The target is a protein kinase domain-containing protein.

Target sequence: MIRLKQLLFEMTDSEIRRIEKKIDNSEFRYIGHGDNGRVYKINDEDLVFKITTSTDEIEVAQRIQNKISEYSTFIPVFYVGNLSKYQNVIVMSNAEKLTYKLKQNIDQLVDEFKTYSYEQGGEVSLFDFIQTIEPNRFNDVVINFINALQTDINKLNILDIELDLDFKSDNIMLWNGKLVMIDW

Starting minibinder: SLEDFMEDEFGIDLDDIEFWNALQDFIIEASKKYPGYLIIPELDGPEGEKYLKDPEIRKALEKFLKEWKAKQ

Predicted structure:
Amino acid sequence: MIRLKQLLFEMTDSEIRRIEKKIDNSEFRYIGHGDNGRVYKINDEDLVFKITTSTDEIEVAQRIQNKISEYSTFIPVFYVGNLSKYQNVIVMSNAEKLTYKLKQNIDQLVDEFKTYSYEQGGEVSLFDFIQTIEPNRFNDVVINFINALQTDINKLNILDIELDLDFKSDNIMLWNGKLVMIDW
Amino acid sequence: SLEDFMEDEFGIDLDDIEFWNALQDFIIEASKKYPGYLIIPELDGPEGEKYLKDPEIRKALEKFLKEWKAKQ
């Protein structure tokens, strides 16, 4: 059942054409929106697509496309470009909502970071903040995710791709039991 | 805009996922009668404005919105 490309998290040209045919035939359902576009679940696929007005969002998606092992804190991106009659399409893996506990932990961490940053005059990054936290105060899964996210952001920064990430529970989901950013 | 029209005139909750999928079904069926009006998913753009400007399309949309609201 597992294809070699699924292990590498890549889509073949024939898989892209199959998805395009489904989109041509309106075989998708609306599931929500992000800041810059609407998100649709593709029928009978474990995939979603988004159409975006943001050139910055497209640039990041192109960089992380088919590079899940290298950018493991981002949802897998399989295709970026024009697809069917639509422009600026991003095809991504389907993901699951955060558990109640994870959402609450992330929300509390974000609230405390905002308070800390305000007290420090706004000069503190989220990544600096998490270094000040006492051990075991937040779920280790969340702390480890933030540390891994900093690594992935740094890789993009070396390539002159600057992210303005909004770290909040609305932008984070579960993919294969892991936290991933779904909006950048 | 089409979204403003639906929200302001019919009280549509623009966060209602079931509404958006019902609207998609309406658009697909309407496109059989009015070719060229299948405009999913950019309803706030120029394609969405067609629904407000064409009297026959607007009448059909208003009927759909009334029927959907009545079922809620």
């Amino acid at each position: 059942m597992i294809r070699l490309k699924q292990l590498l998290f890549e889509m073949t040209d024939s898989e892209i054409r199959r998805i395009e045919k489904k989109i041509d035939n309106s075989e998708f359902r609306y599931i929500g929106h992000g800041d810059n576009g609407r998100v649709y679940k593709i029928n009978d696929e474990d995939l979603v697509f988004k159409i975006t007005t943001s050139t910055d969002e497209i640039e990041v998606a192109q960089r992380i496309q088919n590079k899940i092992s290298e950018y493991s804190t981002f949802i897998p991106v399989f295709y970026v470009g024009n697809l069917s009659k639509y422009q600026n399409v991003i095809v991504m893996s389907n993901a699951e909502k955060l558990t109640y506990k994870l959402k609450q932990n992330i929300d509390q961490l974000v609230d405390e970071f905002k308070t800390y940053s305000y007290e420090q005059g706004g000069e503190v990054s989220l990544f600096d903040f998490i270094q000040t936290i006492e051990p075991n105060r937040f779920n280790d899964v969340v702390i480890n995710f933030i540390n891994a996210l900093q690594t992935d952001i740094n890789k993009l920064n070396i390539l002159d791709i600057e992210l303005d990430l909004d770290f909040k529970s609305d932008n984070i989901m579960l993919w294969n039991g892991k936290l991933v950013m779904i909006d950048w | 805009s089409l979204e403003d029209f639906m929200e302001d005139e019919f009280g549509i909750d623009l966060d209602d996922i079931e509404f958006w999928n019902a609207l998609q079904d309406f658009i697909i069926e309407a496109s059989k009668k009015y070719p060229g009006y299948l405009i999913i998913p950019e309803l706030d753009g120029p394609e969405g404005e067609k629904y407000l400007k064409d009297p026959e399309i607007r009448k059909a949309l208003e009927k759909f919105l009334k029927e959907w609201k009545a079922k809620q």

Every structure here is a computed model of binder and target together, so each outcome is a prediction rather than a measurement.

We begin with Asn21Ala + Gln24Glu, in the binder's second helix. Asn21 lies against target Arg29 and Tyr30 and hydrogen-bonds to the Tyr30 backbone, while Gln24 touches target Phe28 and bonds to its backbone. The modelled interaction gets weaker, so the starting design remains the current lead. The mutant has no reliable placement on the target. Neither new side chain can donate a hydrogen bond, which may matter along this target strand.

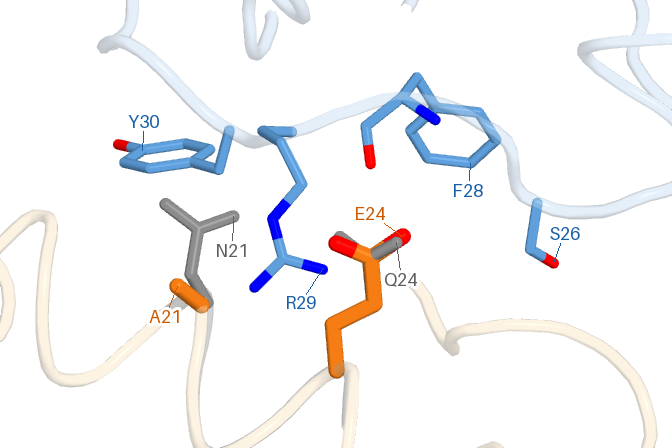
Asn21Ala + Gln24Glu, overlaid on the starting pose near target Phe28, Arg29 and Tyr30, with old side chains gray, new ones orange and target residues blue. Throughout, dashed lines are the polar contacts of just the one model drawn; the text follows the consensus of the predictions, so the two can differ.

Next comes Trp20Met + Ile40Leu. Trp20, in helix two, rests on target Tyr30 and Arg38, and Ile40, in helix three, on target Phe28. This mutant scores above the starting design and becomes the current lead. Met20 keeps only Tyr30, while Leu40 keeps Phe28 and adds a backbone hydrogen bond to target Tyr86. Binder Pro41 now reaches target Phe28 and Phe49, and binder Asp15 meets target His33. The reshaped hydrophobic side chains may let the helices settle closer, though we cannot credit either alone.

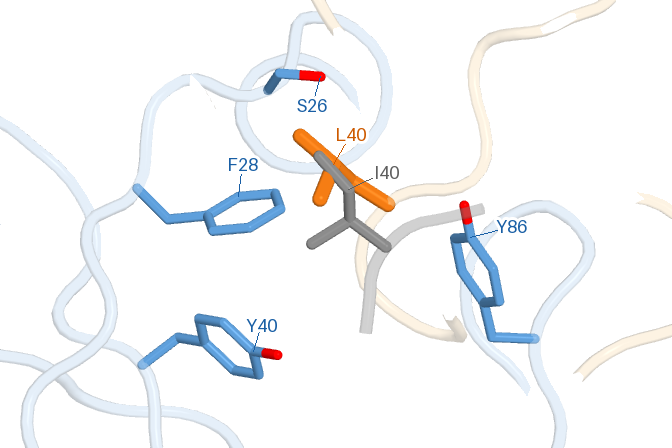
Ile40Leu with target Ser26, Phe28, Tyr40 and Tyr86.

Now take Glu3Gln + Asp44Met. Glu3, in helix one, forms a salt bridge with target Arg38, and Asp44, in helix three, has no lasting target contact. The modelled interaction gets much stronger, and both mutations join the current lead. Gln3 and Met44 only graze Arg38, but the binder shifts. Its Tyr37 bonds to the backbone of target Asp24, its Ile39 meets target Tyr86, and its Leu40 meets target Tyr40. The Asp15 contact goes, as do backbone hydrogen bonds from Leu40 and Pro41. Shedding two negative charges may permit a better overall fit, but the local contacts do not explain so large a gain.

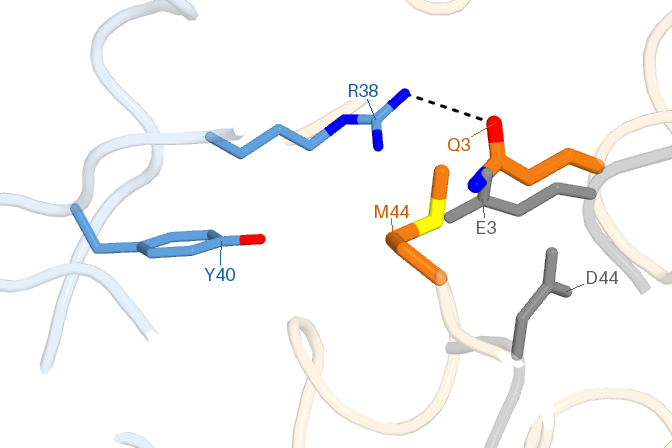
Glu3Gln + Asp44Met with target Arg38 and Tyr40.

Gln24Ile + Ile28Phe returns us to helix two. Gln24 now bonds to the backbones of target Ser26 and Phe28, and Ile28 leans on Ser26. The mutant scores far below the current lead and is set aside. It cannot be placed with confidence. Isoleucine has no polar group for those backbone bonds, and the new ring may crowd Ser26.

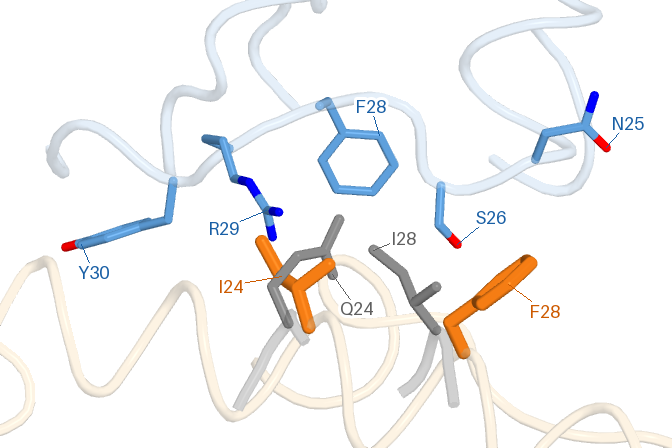
Gln24Ile + Ile28Phe with target Ser26, Phe28 and Arg29.

Consider Phe10Tyr + Gln24His + Ile39Ala. Phe10, in helix one, has no consistent target contact, Gln24 makes the backbone bonds we just met, and Ile39, in a loop, touches target Tyr86. The modelled interaction gets stronger, and we carry all three mutations forward. Tyr10 still makes no regular contact. His24 preserves both bonds and fits against Ser26 as well as Phe28. Ala39 merely brushes the target, while binder Pro41 gains Tyr86 and binder Glu42 gains target Lys85. Binder Asn21 and Tyr37 each lose a hydrogen bond, and Leu40 leaves Phe28. Plausibly histidine takes over glutamine's job while alanine makes room for helix three, but their effects are not separated.

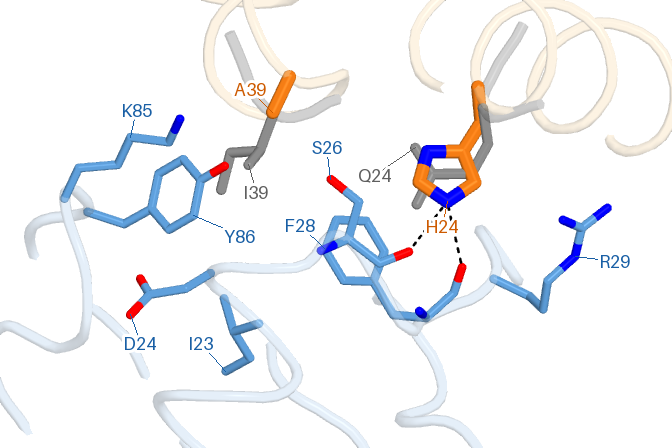
Gln24His + Ile39Ala with target Ser26, Phe28, Lys85 and Tyr86.

In Asn21Lys + Pro41Ser, we change the asparagine bonded to target Tyr30 and the proline nestled among target Phe28, Tyr40, Ile51 and Tyr86. This scores far below the current lead, which stands. No dependable pose emerges. Serine probably covers that hydrophobic patch poorly, and lysine brings positive charge close to target Arg29.

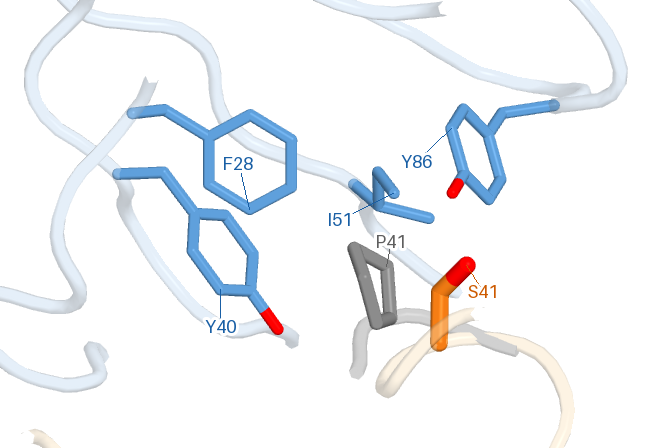
Pro41Ser, overlaid on the current lead's pose, with target Phe28, Tyr40, Ile51 and Tyr86.

Asn21Trp + His24Tyr replaces the helix-two residues that bond to the target backbone at Tyr30, Ser26 and Phe28. The modelled interaction gets much weaker, and we keep the current lead. The binder's position becomes uncertain. Both rings carry a hydrogen-bond donor, but their size may prevent the same close approach.

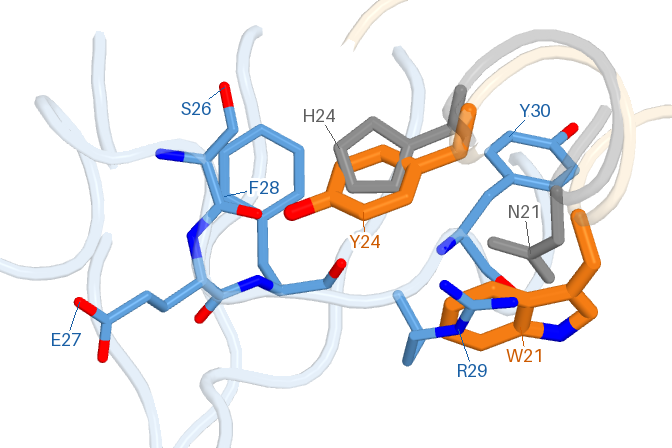
Asn21Trp + His24Tyr, overlaid on the current lead's pose, with target Ser26, Phe28, Arg29 and Tyr30.

Asn21Glu + His24Val + Met44Ala alters that same backbone-bonding pair, along with Met44, which in the current lead rests on target Arg38. Scoring far below, this mutant is dropped. It has no well-defined pose. Even with Arg29 nearby to attract glutamate, losing side-chain donors at 21 and 24 is a likely cost, and alanine may be too short to reach Arg38.

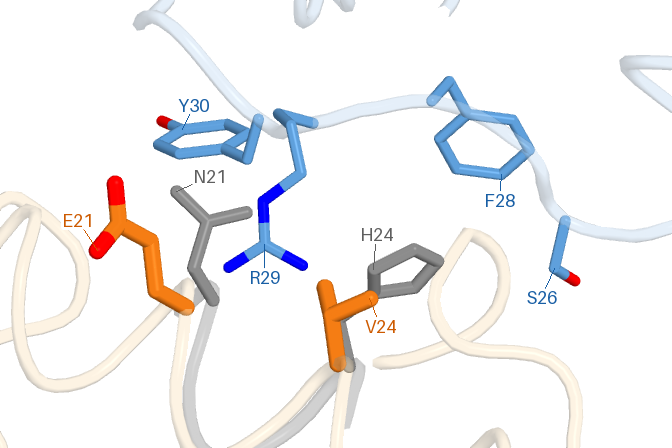
Asn21Glu + His24Val, overlaid on the current lead's pose, with target Ser26, Phe28, Arg29 and Tyr30.

What about Asn21Asp + Pro41Gln? Asn21 holds the backbone of target Tyr30, and Pro41 sits in the aromatic patch around target Tyr40. The modelled interaction is much weaker, leaving the current lead unchanged. We get no trustworthy pose. Aspartate matches asparagine's shape but lacks its donor, and glutamine puts a polar group on a hydrophobic surface, so either could be responsible.

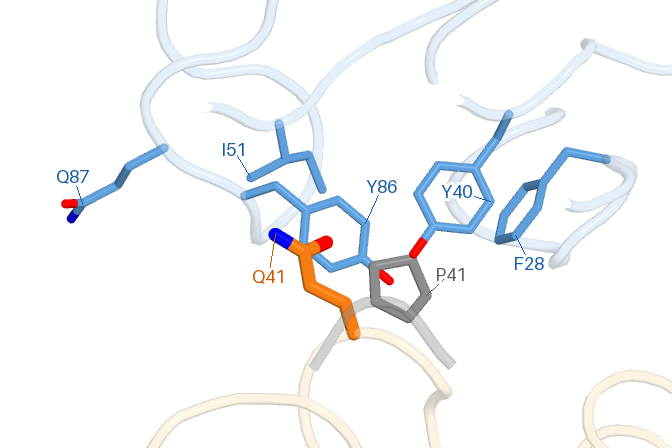
Pro41Gln, overlaid on the current lead's pose, with target Phe28, Tyr40, Ile51 and Tyr86.

We turn to Asp25Trp + Met44Tyr. Asp25, in helix two, forms a salt bridge with target Arg29, and Met44 lies against target Arg38. The pair scores far below the current lead and is not kept. Where it would sit is unclear. Aromatic rings can stack on arginine, but here that apparently does not make up for a lost charge pair and a flexible methionine.

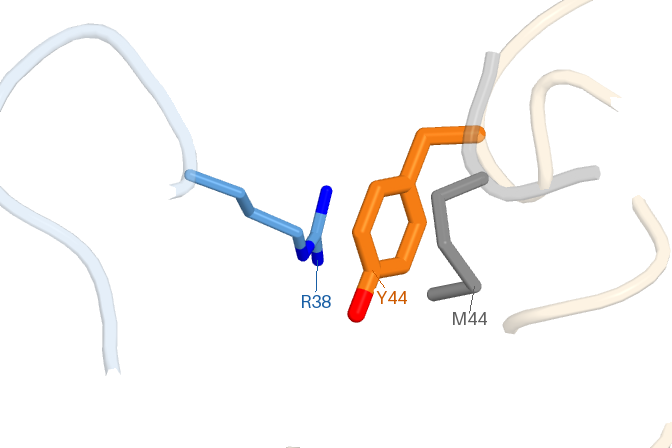
Met44Tyr, overlaid on the current lead's pose, with target Arg38.

Ile17Trp + Pro41Phe changes two hydrophobic contacts. Ile17, in helix two, touches target Tyr30 and Ile31, while Pro41 meets target Phe28, Tyr40, Ile51 and Tyr86. The modelled interaction gets much weaker, so the current lead stays. No convincing arrangement is found. The larger rings may not fit, and replacing proline could also disturb the shape of helix three.

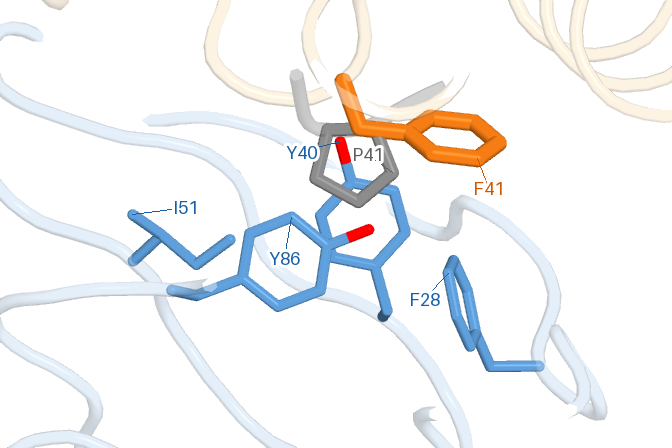
Pro41Phe with target Phe28, Tyr40, Ile51 and Tyr86.

With Asn21Gly + Ile28Tyr, the residues replaced are those against target Arg29 and Tyr30 and against target Ser26. The mutant falls far below the current lead and is discarded. Its placement is unreliable. Glycine removes the side-chain hydrogen bond and tends to loosen a helix, while tyrosine, like phenylalanine earlier, may be too bulky at binder position 28.

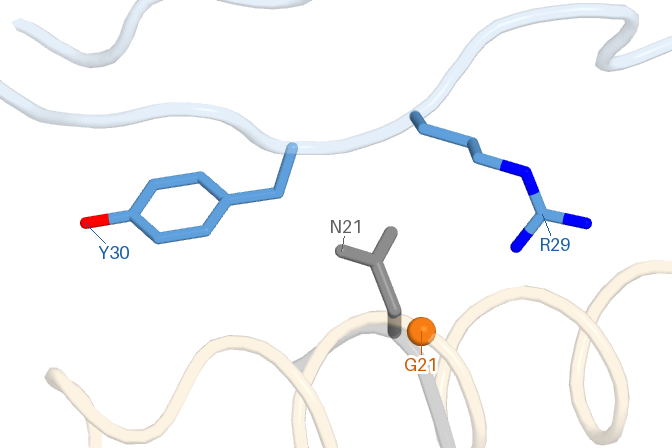
Asn21Gly with target Arg29 and Tyr30.

Then we have Gln3Leu + Glu42Ser. Gln3 only skims target Arg38, whereas Glu42, in helix three, lies against target Lys85 and Tyr86 and forms a salt bridge with the lysine. The modelled interaction gets weaker, and the current lead holds. Leu3 remains marginal at Arg38, and Ser42 hardly reaches either loop residue. Losing the salt bridge and its accompanying packing is the likelier cause.

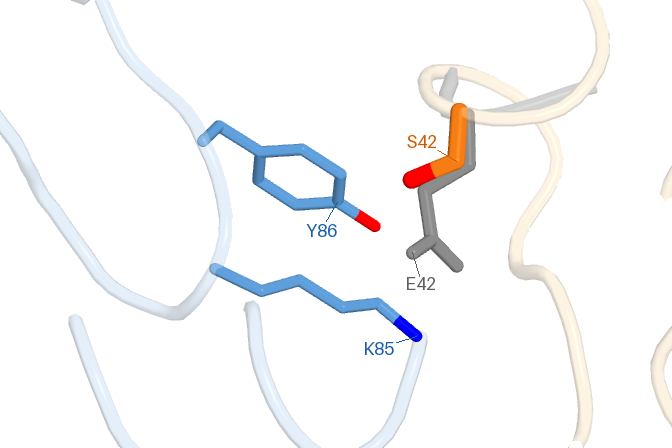
Glu42Ser with target Lys85 and Tyr86.

His24Phe + Glu42Tyr replaces the histidine bonded to the backbones of target Ser26 and Phe28, and the glutamate paired with target Lys85. It scores far below the current lead and goes no further. The pose is unresolved. Phenylalanine offers a ring without histidine's nitrogens, and tyrosine has no negative charge, so polar anchors on both helices are probably lost.

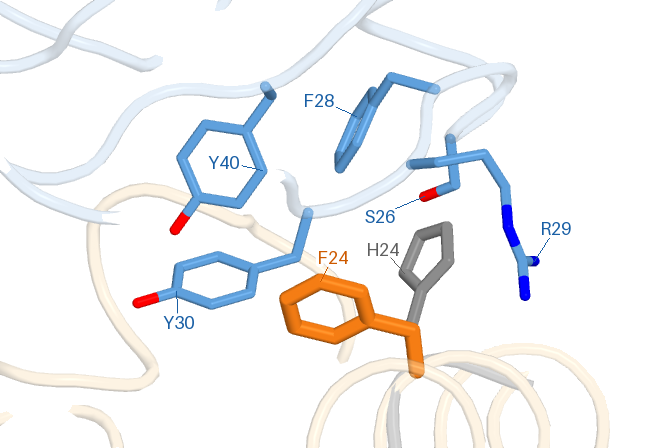
His24Phe, overlaid on the current lead's pose, with target Ser26, Phe28, Arg29 and Tyr30.

Now consider Asn21Gln + Glu42Ile. Asn21 touches target Arg29 and Tyr30 and bonds to the Tyr30 backbone, and Glu42 contacts target Lys85 and Tyr86. The modelled interaction gets much weaker, and the current lead is retained. Gln21 keeps the hydrogen bond and the Arg29 contact but no longer lies against Tyr30, and Ile42 keeps only Tyr86. Binder His24 gives up its bonds at Ser26 and Phe28 and moves toward Arg29 and Tyr30, bonding to the latter's backbone. The longer amide, the missing salt bridge, or both may let the binder slip along the strand.

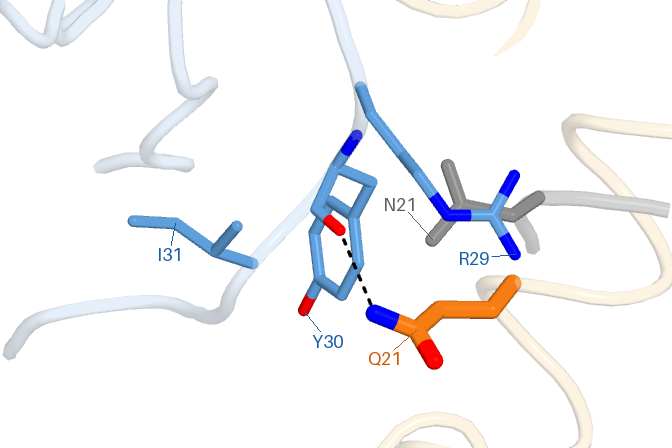
Asn21Gln with target Arg29, Tyr30 and Ile31.

The best design overall carries Glu3Gln + Phe10Tyr + Trp20Met + Gln24His + Ile39Ala + Ile40Leu + Asp44Met. It scores far above the starting design, and its interface is predicted with confidence.

Its sequence: SLQDFMEDEYGIDLDDIEFMNALHDFIIEASKKYPGYLALPELMGPEGEKYLKDPEIRKALEKFLKEWKAKQ

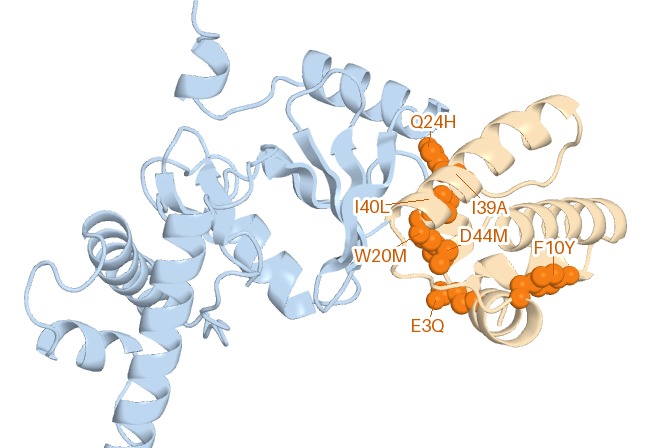
The whole final complex, with the target pale blue, the binder pale orange and side chains that differ from the start as orange spheres.

So what does this target want? The predictions favor a helix that hydrogen-bonds to the target backbone at Ser26, Phe28 and Tyr30, using asparagine at binder position 21 and histidine or glutamine at 24. Around these, they favor moderate hydrophobic side chains: Ile17 on target Tyr30 and Ile31, Met20 on Tyr30, and Ile28 on Ser26. Binder Asp15 adds a hydrogen bond to target His33.

On helix three, they favor compact Pro41 among target Phe28, Tyr40, Ile51 and Tyr86, with Leu40 on Tyr40 and Met44 on Arg38. Acidic residues suit binder positions 25 and 42, opposite target Arg29 and Lys85, although the salt bridge to Arg38 proves dispensable.

The predictions argue against replacing Asn21 or Pro41, removing the donor at 24, breaking the two remaining salt bridges, or putting large aromatics at 17, 24, 25, 28 or 44. Since every mutant combines mutations, these preferences are inferences from recurring patterns and contacts, with no position tested alone.